# Minibinder mutations against arsenate reductase

The target was arsenate reductase from Bacillota.

Target sequence: MKETLFIGYPKCSTCQKAYQALENLGIHATYRDITKDNPTKEEIQSWIDQGVSLDKLFNTSGMKYRELNVKEKRQSASQKELIELLASDGMLVKRPIVIQGDTIIVGKKEKEYALLEKA

Starting binder sequence: NKLSDDEIVDEFKKFMDEYISFEDIEDDEEELADAFENSADEYFEYMIEEAKKKDDKELVDFYKQMAQKAKTDKKFHSTLMKTFLEMWRIYAQ

A model of the two together, with the target as the first chain:
Amino acid sequence: MKETLFIGYPKCSTCQKAYQALENLGIHATYRDITKDNPTKEEIQSWIDQGVSLDKLFNTSGMKYRELNVKEKRQSASQKELIELLASDGMLVKRPIVIQGDTIIVGKKEKEYALLEKA
Amino acid sequence: NKLSDDEIVDEFKKFMDEYISFEDIEDDEEELADAFENSADEYFEYMIEEAKKKDDKELVDFYKQMAQKAKTDKKFHSTLMKTFLEMWRIYAQ
């Protein structure tokens, strides 16, 4: 029986819908607030090592993305610098993120949720 | 003194023009839908927080009601989404 971690923002509509979709599938995830307990550099590096695209980890539709000029930084910064940027502000990170064992699902992907192990 | 639905749509458009980087949003139906939801969430959260800074309880309650209406009223939701998609198409050129 694998534990499921849900990393999201409680005020985010997409996160609310995704969490409900998991509950409807019988998957009872531990909720981690991405703005209070944001992903660490070590966690982000680990996800990339497991095949997550760094480019897919940015919340490009958020105010912080434009406010901090992340588009320009992505053109010139190293991977290490971009990981540090993501870790510095959870609002820059794409959400939700669902983790079960070695499976990491970035964004609301209901078809992929259906393939997860149920409690 | 409360804004109409159309005035909210106009304010949402101005908010997105100032604060959203449309060029970096992927041209994918699911990603566009999620980007719209995120932009609308951030607009209403921004307006609620600004009203709180002014100690304007009635305005806080107004924007909370409009945020809920954006989720439950199909016409209002659709209008906000169409406005988002129109702006995204402009910036994607």
């Amino acid at each position: 029986m694998k534990e499921t971690l849900f990393i999201g923002y409680p005020k985010c509509s997409t996160c609310q819908k995704a969490y409900q979709a998991l509950e409807n599938l019988g998957i009872h995830a531990t909720y981690r607030d991405i703005t209070k307990d944001n992903p660490t550099k070590e966690e982000i590096q680990s996800w990339i090592d497991q095949g997550v695209s760094l480019d897919k980890l940015f919340n490009t539709s958020g105010m912080k993305y434009r406010e901090l000029n992340v588009k320009e930084k992505r053109q010139s910064a190293s991977q290490k610098e971009l990981i540090e940027l993501l870790a510095s502000d959870g609002m820059l990170v794409k959400r939700p993120i669902v983790i079960q064992g070695d499976t990491i699902i970035v964004g609301k992907k209901e078809k992929e949720y259906a393939l997860l192990e149920k409690a | 003194n409360k804004l109409s639905d159309d005035e909210i749509v106009d304010e949402f458009k101005k908010f997105m023009d100032e604060y959203i980087s449309f060029e970096d949003i992927e041209d994918d139906e699911e990603e566009l839908a999620d980007a719209f939801e995120n932009s609308a969430d951030e607009y209403f959260e921004y307006m609620i927080e600004e009203a709180k800074k002014k100690d304007d309880k009635e305005l806080v309650d107004f924007y909370k009601q409009m945020a809920q209406k954006a989720k439950t009223d199909k016409k209002f939701h659709s209008t906000l989404m169409k406005t988002f998609l129109e702006m995204w198409r402009i910036y994607a050129q």

Every structure and change in binding described here was computed rather than measured.

## 1. E18R and D41E

Binder E18, in helix 1, made a backbone hydrogen bond to target R66, while D41, in helix 2, hydrogen-bonded to target S13. Predicted affinity hardly moved, so the starting binder remained the incumbent, the best design so far.

R18 kept the backbone bond, which needs no particular side chain. E41 still bonded to S13 and lay against target C12 and S13, suggesting that a longer acid fitted, although binder E37 lost its salt bridge to target K17.

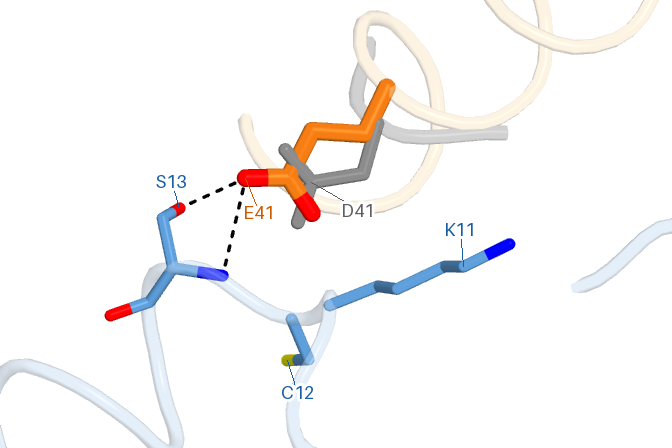
D41E beside target K11, C12 and S13, with the old side chain gray, the new one orange and target residues blue. The close-ups each come from a single predicted structure, whose polar contacts are dashed; the text goes by what most predictions agree on, which may be fewer bonds.

## 2. I20V and E23I

In the binder loop after helix 1, I20 rested on target S61 and made a backbone hydrogen bond to target R66, while E23 only grazed target K71. The modelled interaction got weaker, and the incumbent stayed.

I23 reached S61, but V20 had no lasting contact. Binder D17 and E18 lost their backbone bonds to R66, and binder Y19 shifted from target M63 to R66. Either mutation could have unsettled this segment.

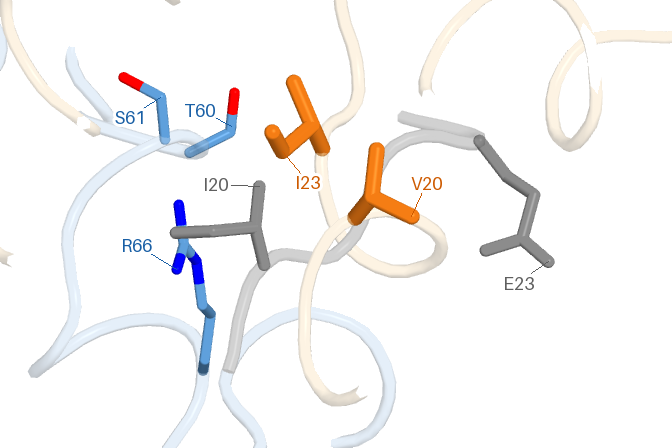
I20V and E23I near target T60, S61 and R66, with the old binder overlaid on the new pose.

## 3. E30Y and D41S

In binder helix 2, E30 brushed target K109 and D41 hydrogen-bonded to target S13. This design was expected to be a much weaker binder and was dropped.

It could not be placed reliably on the target. Serine may have been too short to replace the acid, but its effect was not separated from that of E30Y.

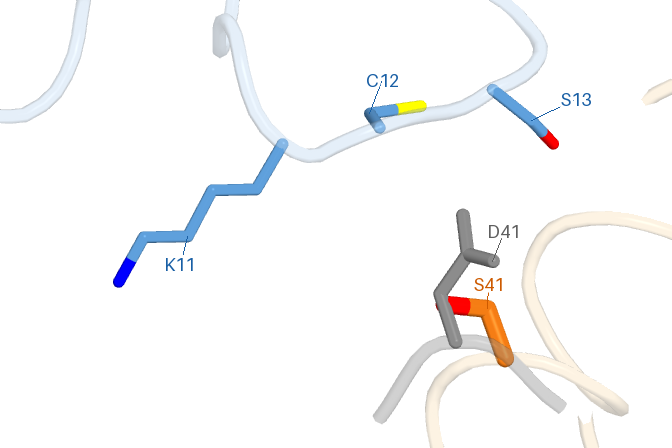
D41S beside target K11, C12 and S13.

## 4. S21V

Binder loop residue S21 sat against target Y65. With valine, predicted affinity was much higher, and this design became the incumbent.

V21 contacted target Y65, R66 and K71, and binder S39 gained a hydrogen bond to the backbone of target S61. The branched, nonpolar side chain probably suited the aromatic ring and the hydrocarbon stems of the basic residues better than a small hydroxyl did.

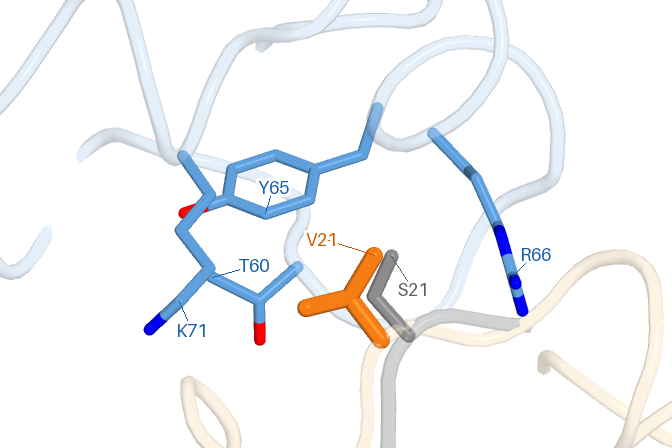
S21V among target T60, Y65, R66 and K71.

## 5. D24Y

Binder loop residue D24 nestled against target T60, Y65 and K71, with a backbone hydrogen bond to T60, a hydrogen bond to Y65 and a salt bridge to K71. Tyrosine made the modelled interaction much weaker and was not kept.

Y24 touched the same residues without those polar bonds, and binder S39 lost its bond to target S61. New contacts from binder I20 to S61 and binder E23 to K71 apparently could not compensate.

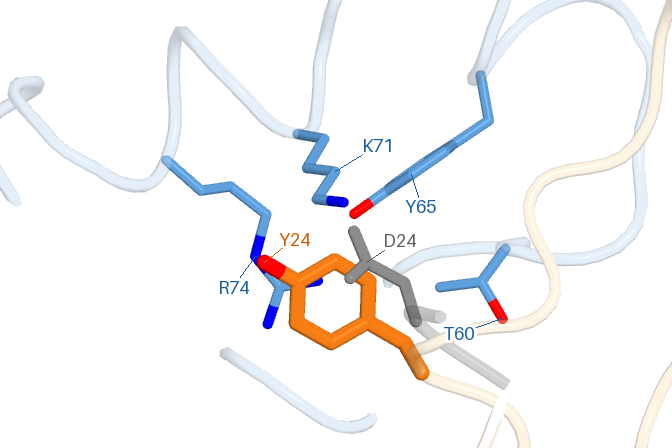
D24Y with target T60, Y65, K71 and R74.

## 6. I20V and D24S

In the incumbent's loop, I20 made a backbone hydrogen bond to target R66, and D24 held target T60, Y65 and K71. Predicted affinity was far lower, so neither mutation was retained.

V20 leaned on target S61, while S24 made no persistent contact. Losing the aspartate's network was a plausible cause, though I20V may have contributed.

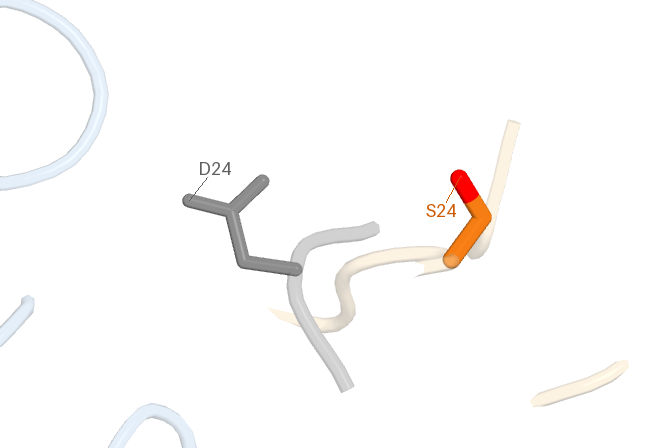
D24S, with the old binder overlaid on the new pose and no target residue near enough to draw.

## 7. N38D

From binder helix 2, N38 hydrogen-bonded to target N59, S61 and R95, including the S61 backbone. The mutant was expected to bind more weakly, leaving the incumbent in place.

D38 bonded to target T14 and S61 only. Binder D34 gained a salt bridge to target K108, but binder D24 lost its backbone bond to target T60. An amide both donates and accepts hydrogen bonds, whereas a carboxylate only accepts, which likely mattered here.

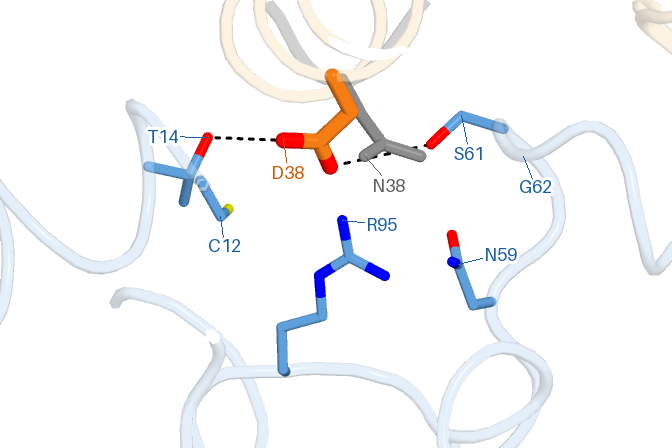
N38D surrounded by target C12, T14, N59, S61, G62 and R95.

## 8. D24W and D41Y

These mutations put aromatics at binder D24, which bonded to target T60, Y65 and K71, and binder D41, which bonded to target S13. The modelled interaction weakened sharply, and the incumbent stood.

No dependable arrangement of the complex emerged. Bulky rings may have disrupted either polar site, or both.

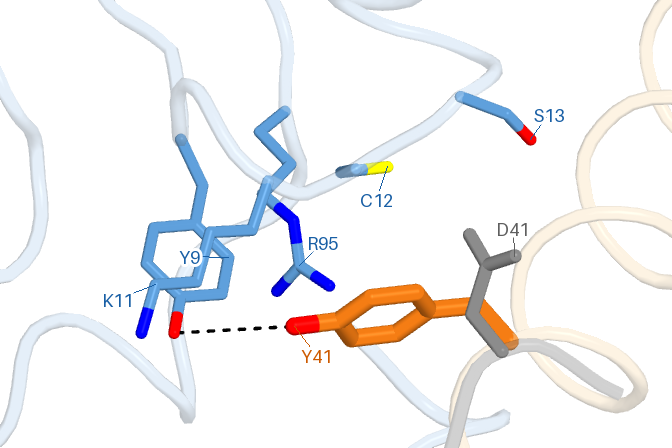
D41Y with target Y9, K11, C12, S13 and R95.

## 9. Y19H

Y19, in binder helix 1, lay against target M63. Histidine gave higher predicted affinity and joined S21V in the incumbent.

H19 also lay against M63, while binder D24 lost its backbone bond to target T60. The smaller ring may have fitted more comfortably, but the contacts did not explain the gain.

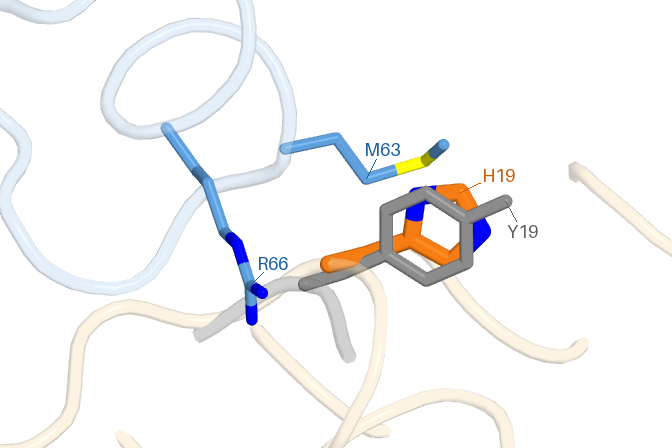
Y19H beside target M63 and R66.

## 10. D55G

D55, in a later binder loop, had no consistent contact with the target. Predicted affinity was essentially unchanged, and the mutation was left out.

G55 made none either, so the position probably had little bearing on the interface.

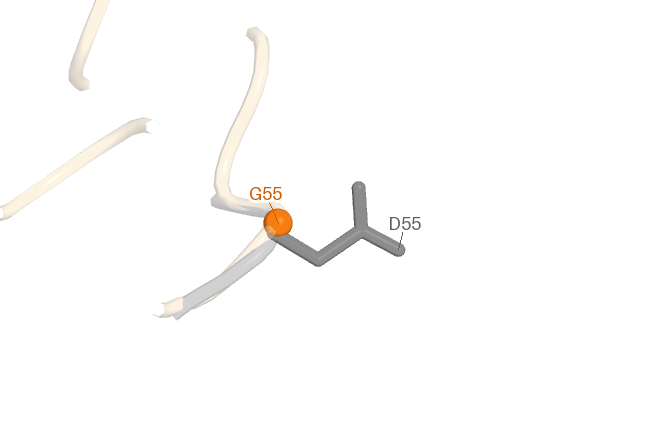
D55G, with no target residue close enough to show.

## 11. E18K

E18, in binder helix 1, hydrogen-bonded through its backbone to target R66. Reversing its charge left the modelled interaction about as strong as before, and the incumbent was retained.

K18 preserved the bond, as arginine had in design 1, suggesting that the main chain did the work here.

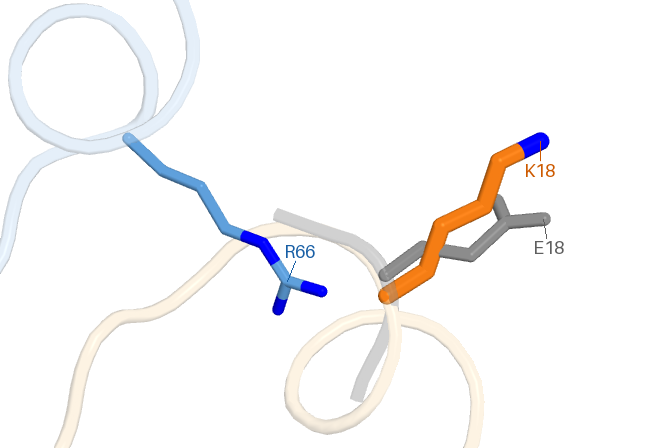
E18K next to target R66.

## 12. D24K

Binder loop residue D24 now touched target T60, hydrogen-bonded to target Y65 and formed salt bridges with target K71 and R74. The lysine variant was expected to bind about equally well and did not replace the incumbent.

K24 had no stable contact, but neighboring binder E23 took up contact with T60 and a hydrogen bond to Y65. That substitute acid may have compensated, even though binder I25, E26 and E31 lost contacts with target S61, K56 and K94, respectively.

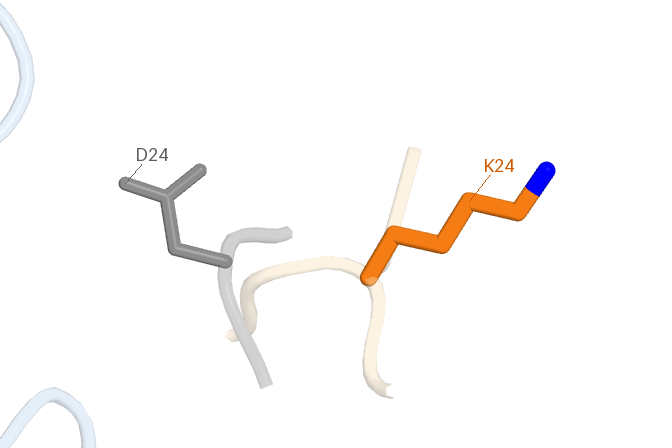
D24K, with the old binder superimposed on the new pose and no target residue within drawing range.

## 13. M16L and A92N

Binder M16, in helix 1, only skimmed target R66, and binder A92, in helix 4, had no regular target partner. The modelled interaction got stronger, and both mutations entered the incumbent.

Neither new residue added contacts. Binder D24 regained its backbone bond to target T60, while binder S39 lost its bond to target S61. A subtle adjustment of the binder's fold was possible, but neither mutation could be credited alone.

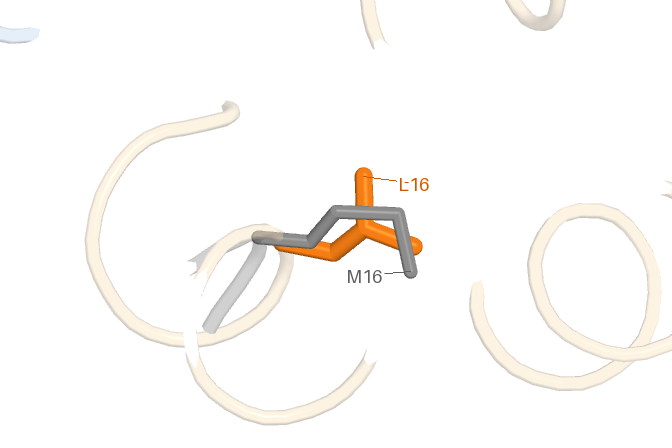
M16L, with no target residue near enough to appear.

## 14. D24Y

In the updated incumbent, loop residue D24 hydrogen-bonded to target T60 and Y65 and paired with target K71 and R74. Predicted affinity was much lower with tyrosine, which was again rejected.

Y24 lay against all of these residues without the polar bonds. Binder E23 formed a salt bridge to K71 but did not take over the Y65 bond as in design 12, perhaps because the ring still occupied the site.

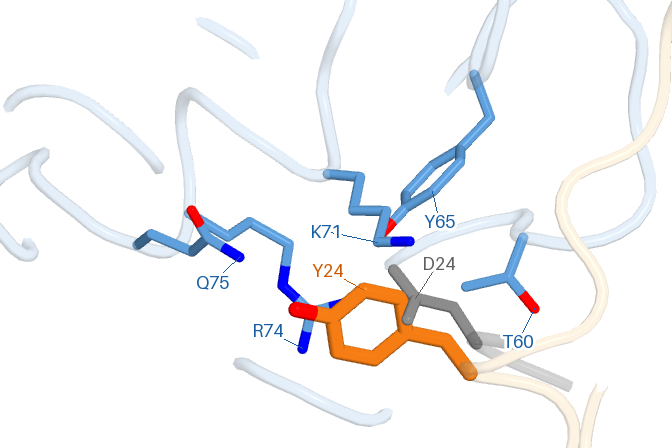
D24Y with target T60, Y65, K71, R74 and Q75.

## 15. H19F and N38D

Binder H19, in helix 1, contacted target M63, and binder N38, in helix 2, bonded to target N59, S61 and R95. The pair gave lower predicted affinity and was discarded.

F19 kept the M63 contact, while D38 again bonded to target T14 and S61. The resemblance to design 7 suggested that N38D could account for the loss, leaving the effect of H19F uncertain.

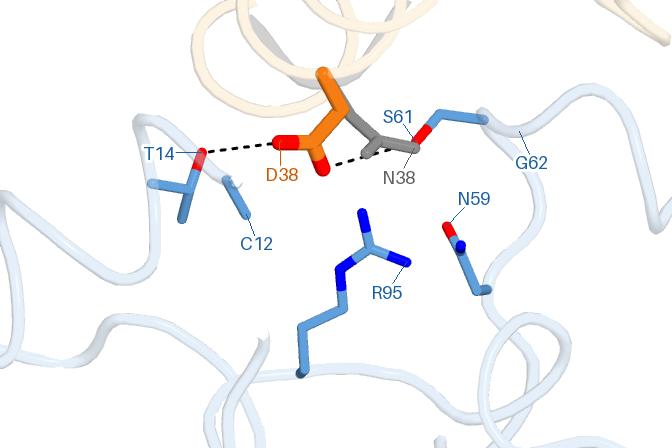
N38D among target C12, T14, N59, S61, G62 and R95.

## 16. E37Q

E37, in binder helix 2, formed a salt bridge with target K17. Removing the charge made little difference to predicted affinity, so the incumbent remained.

Q37 settled against target S13 instead. The salt bridge may have been worth little, or the new contact may have offset its loss.

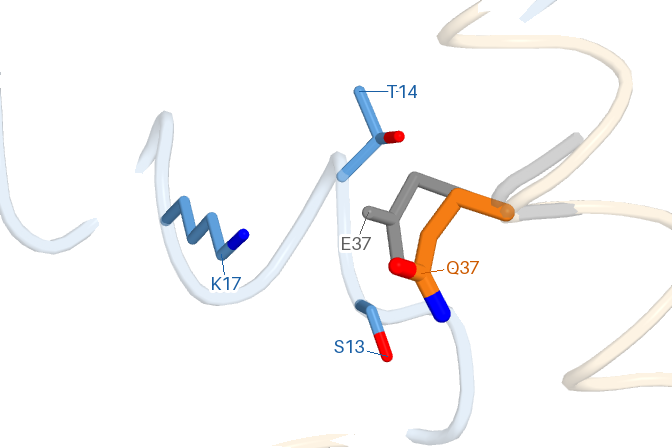
E37Q near target S13, T14 and K17.

## The final design and what the target wants

Design 13 ranked best overall. Carrying M16L, Y19H, S21V and A92N, it was expected to be a much stronger binder than the start.

Final binder sequence: NKLSDDEIVDEFKKFLDEHIVFEDIEDDEEELADAFENSADEYFEYMIEEAKKKDDKELVDFYKQMAQKAKTDKKFHSTLMKTFLEMWRIYNQ

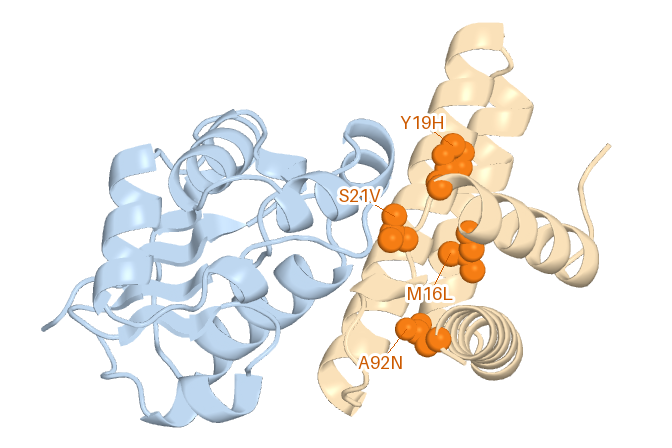
The whole final complex, with the target pale blue, the binder pale orange and side chains that differ from the start as orange spheres.

The predictions favored a compact nonpolar side chain at binder position 21, where valine met target Y65, R66 and K71. They also favored an aspartate at binder position 24, facing target T60, Y65, K71 and R74, and an asparagine amide at binder position 38 for target N59, S61 and R95. Against target M63, histidine was preferred to tyrosine at binder position 19, alongside F15, E42 and Y46, which were never varied. Binder L16 and N92 were supported only as a pair.

On the binder, the predictions argued against tyrosine at 24 and aspartate at 38. Lysine at 24 was tolerated, possibly because E23 stepped in. Keeping I20 and an acid at 41 looked safest, though that evidence came only from paired mutations, while the charges at 18, 37 and 55 mattered little.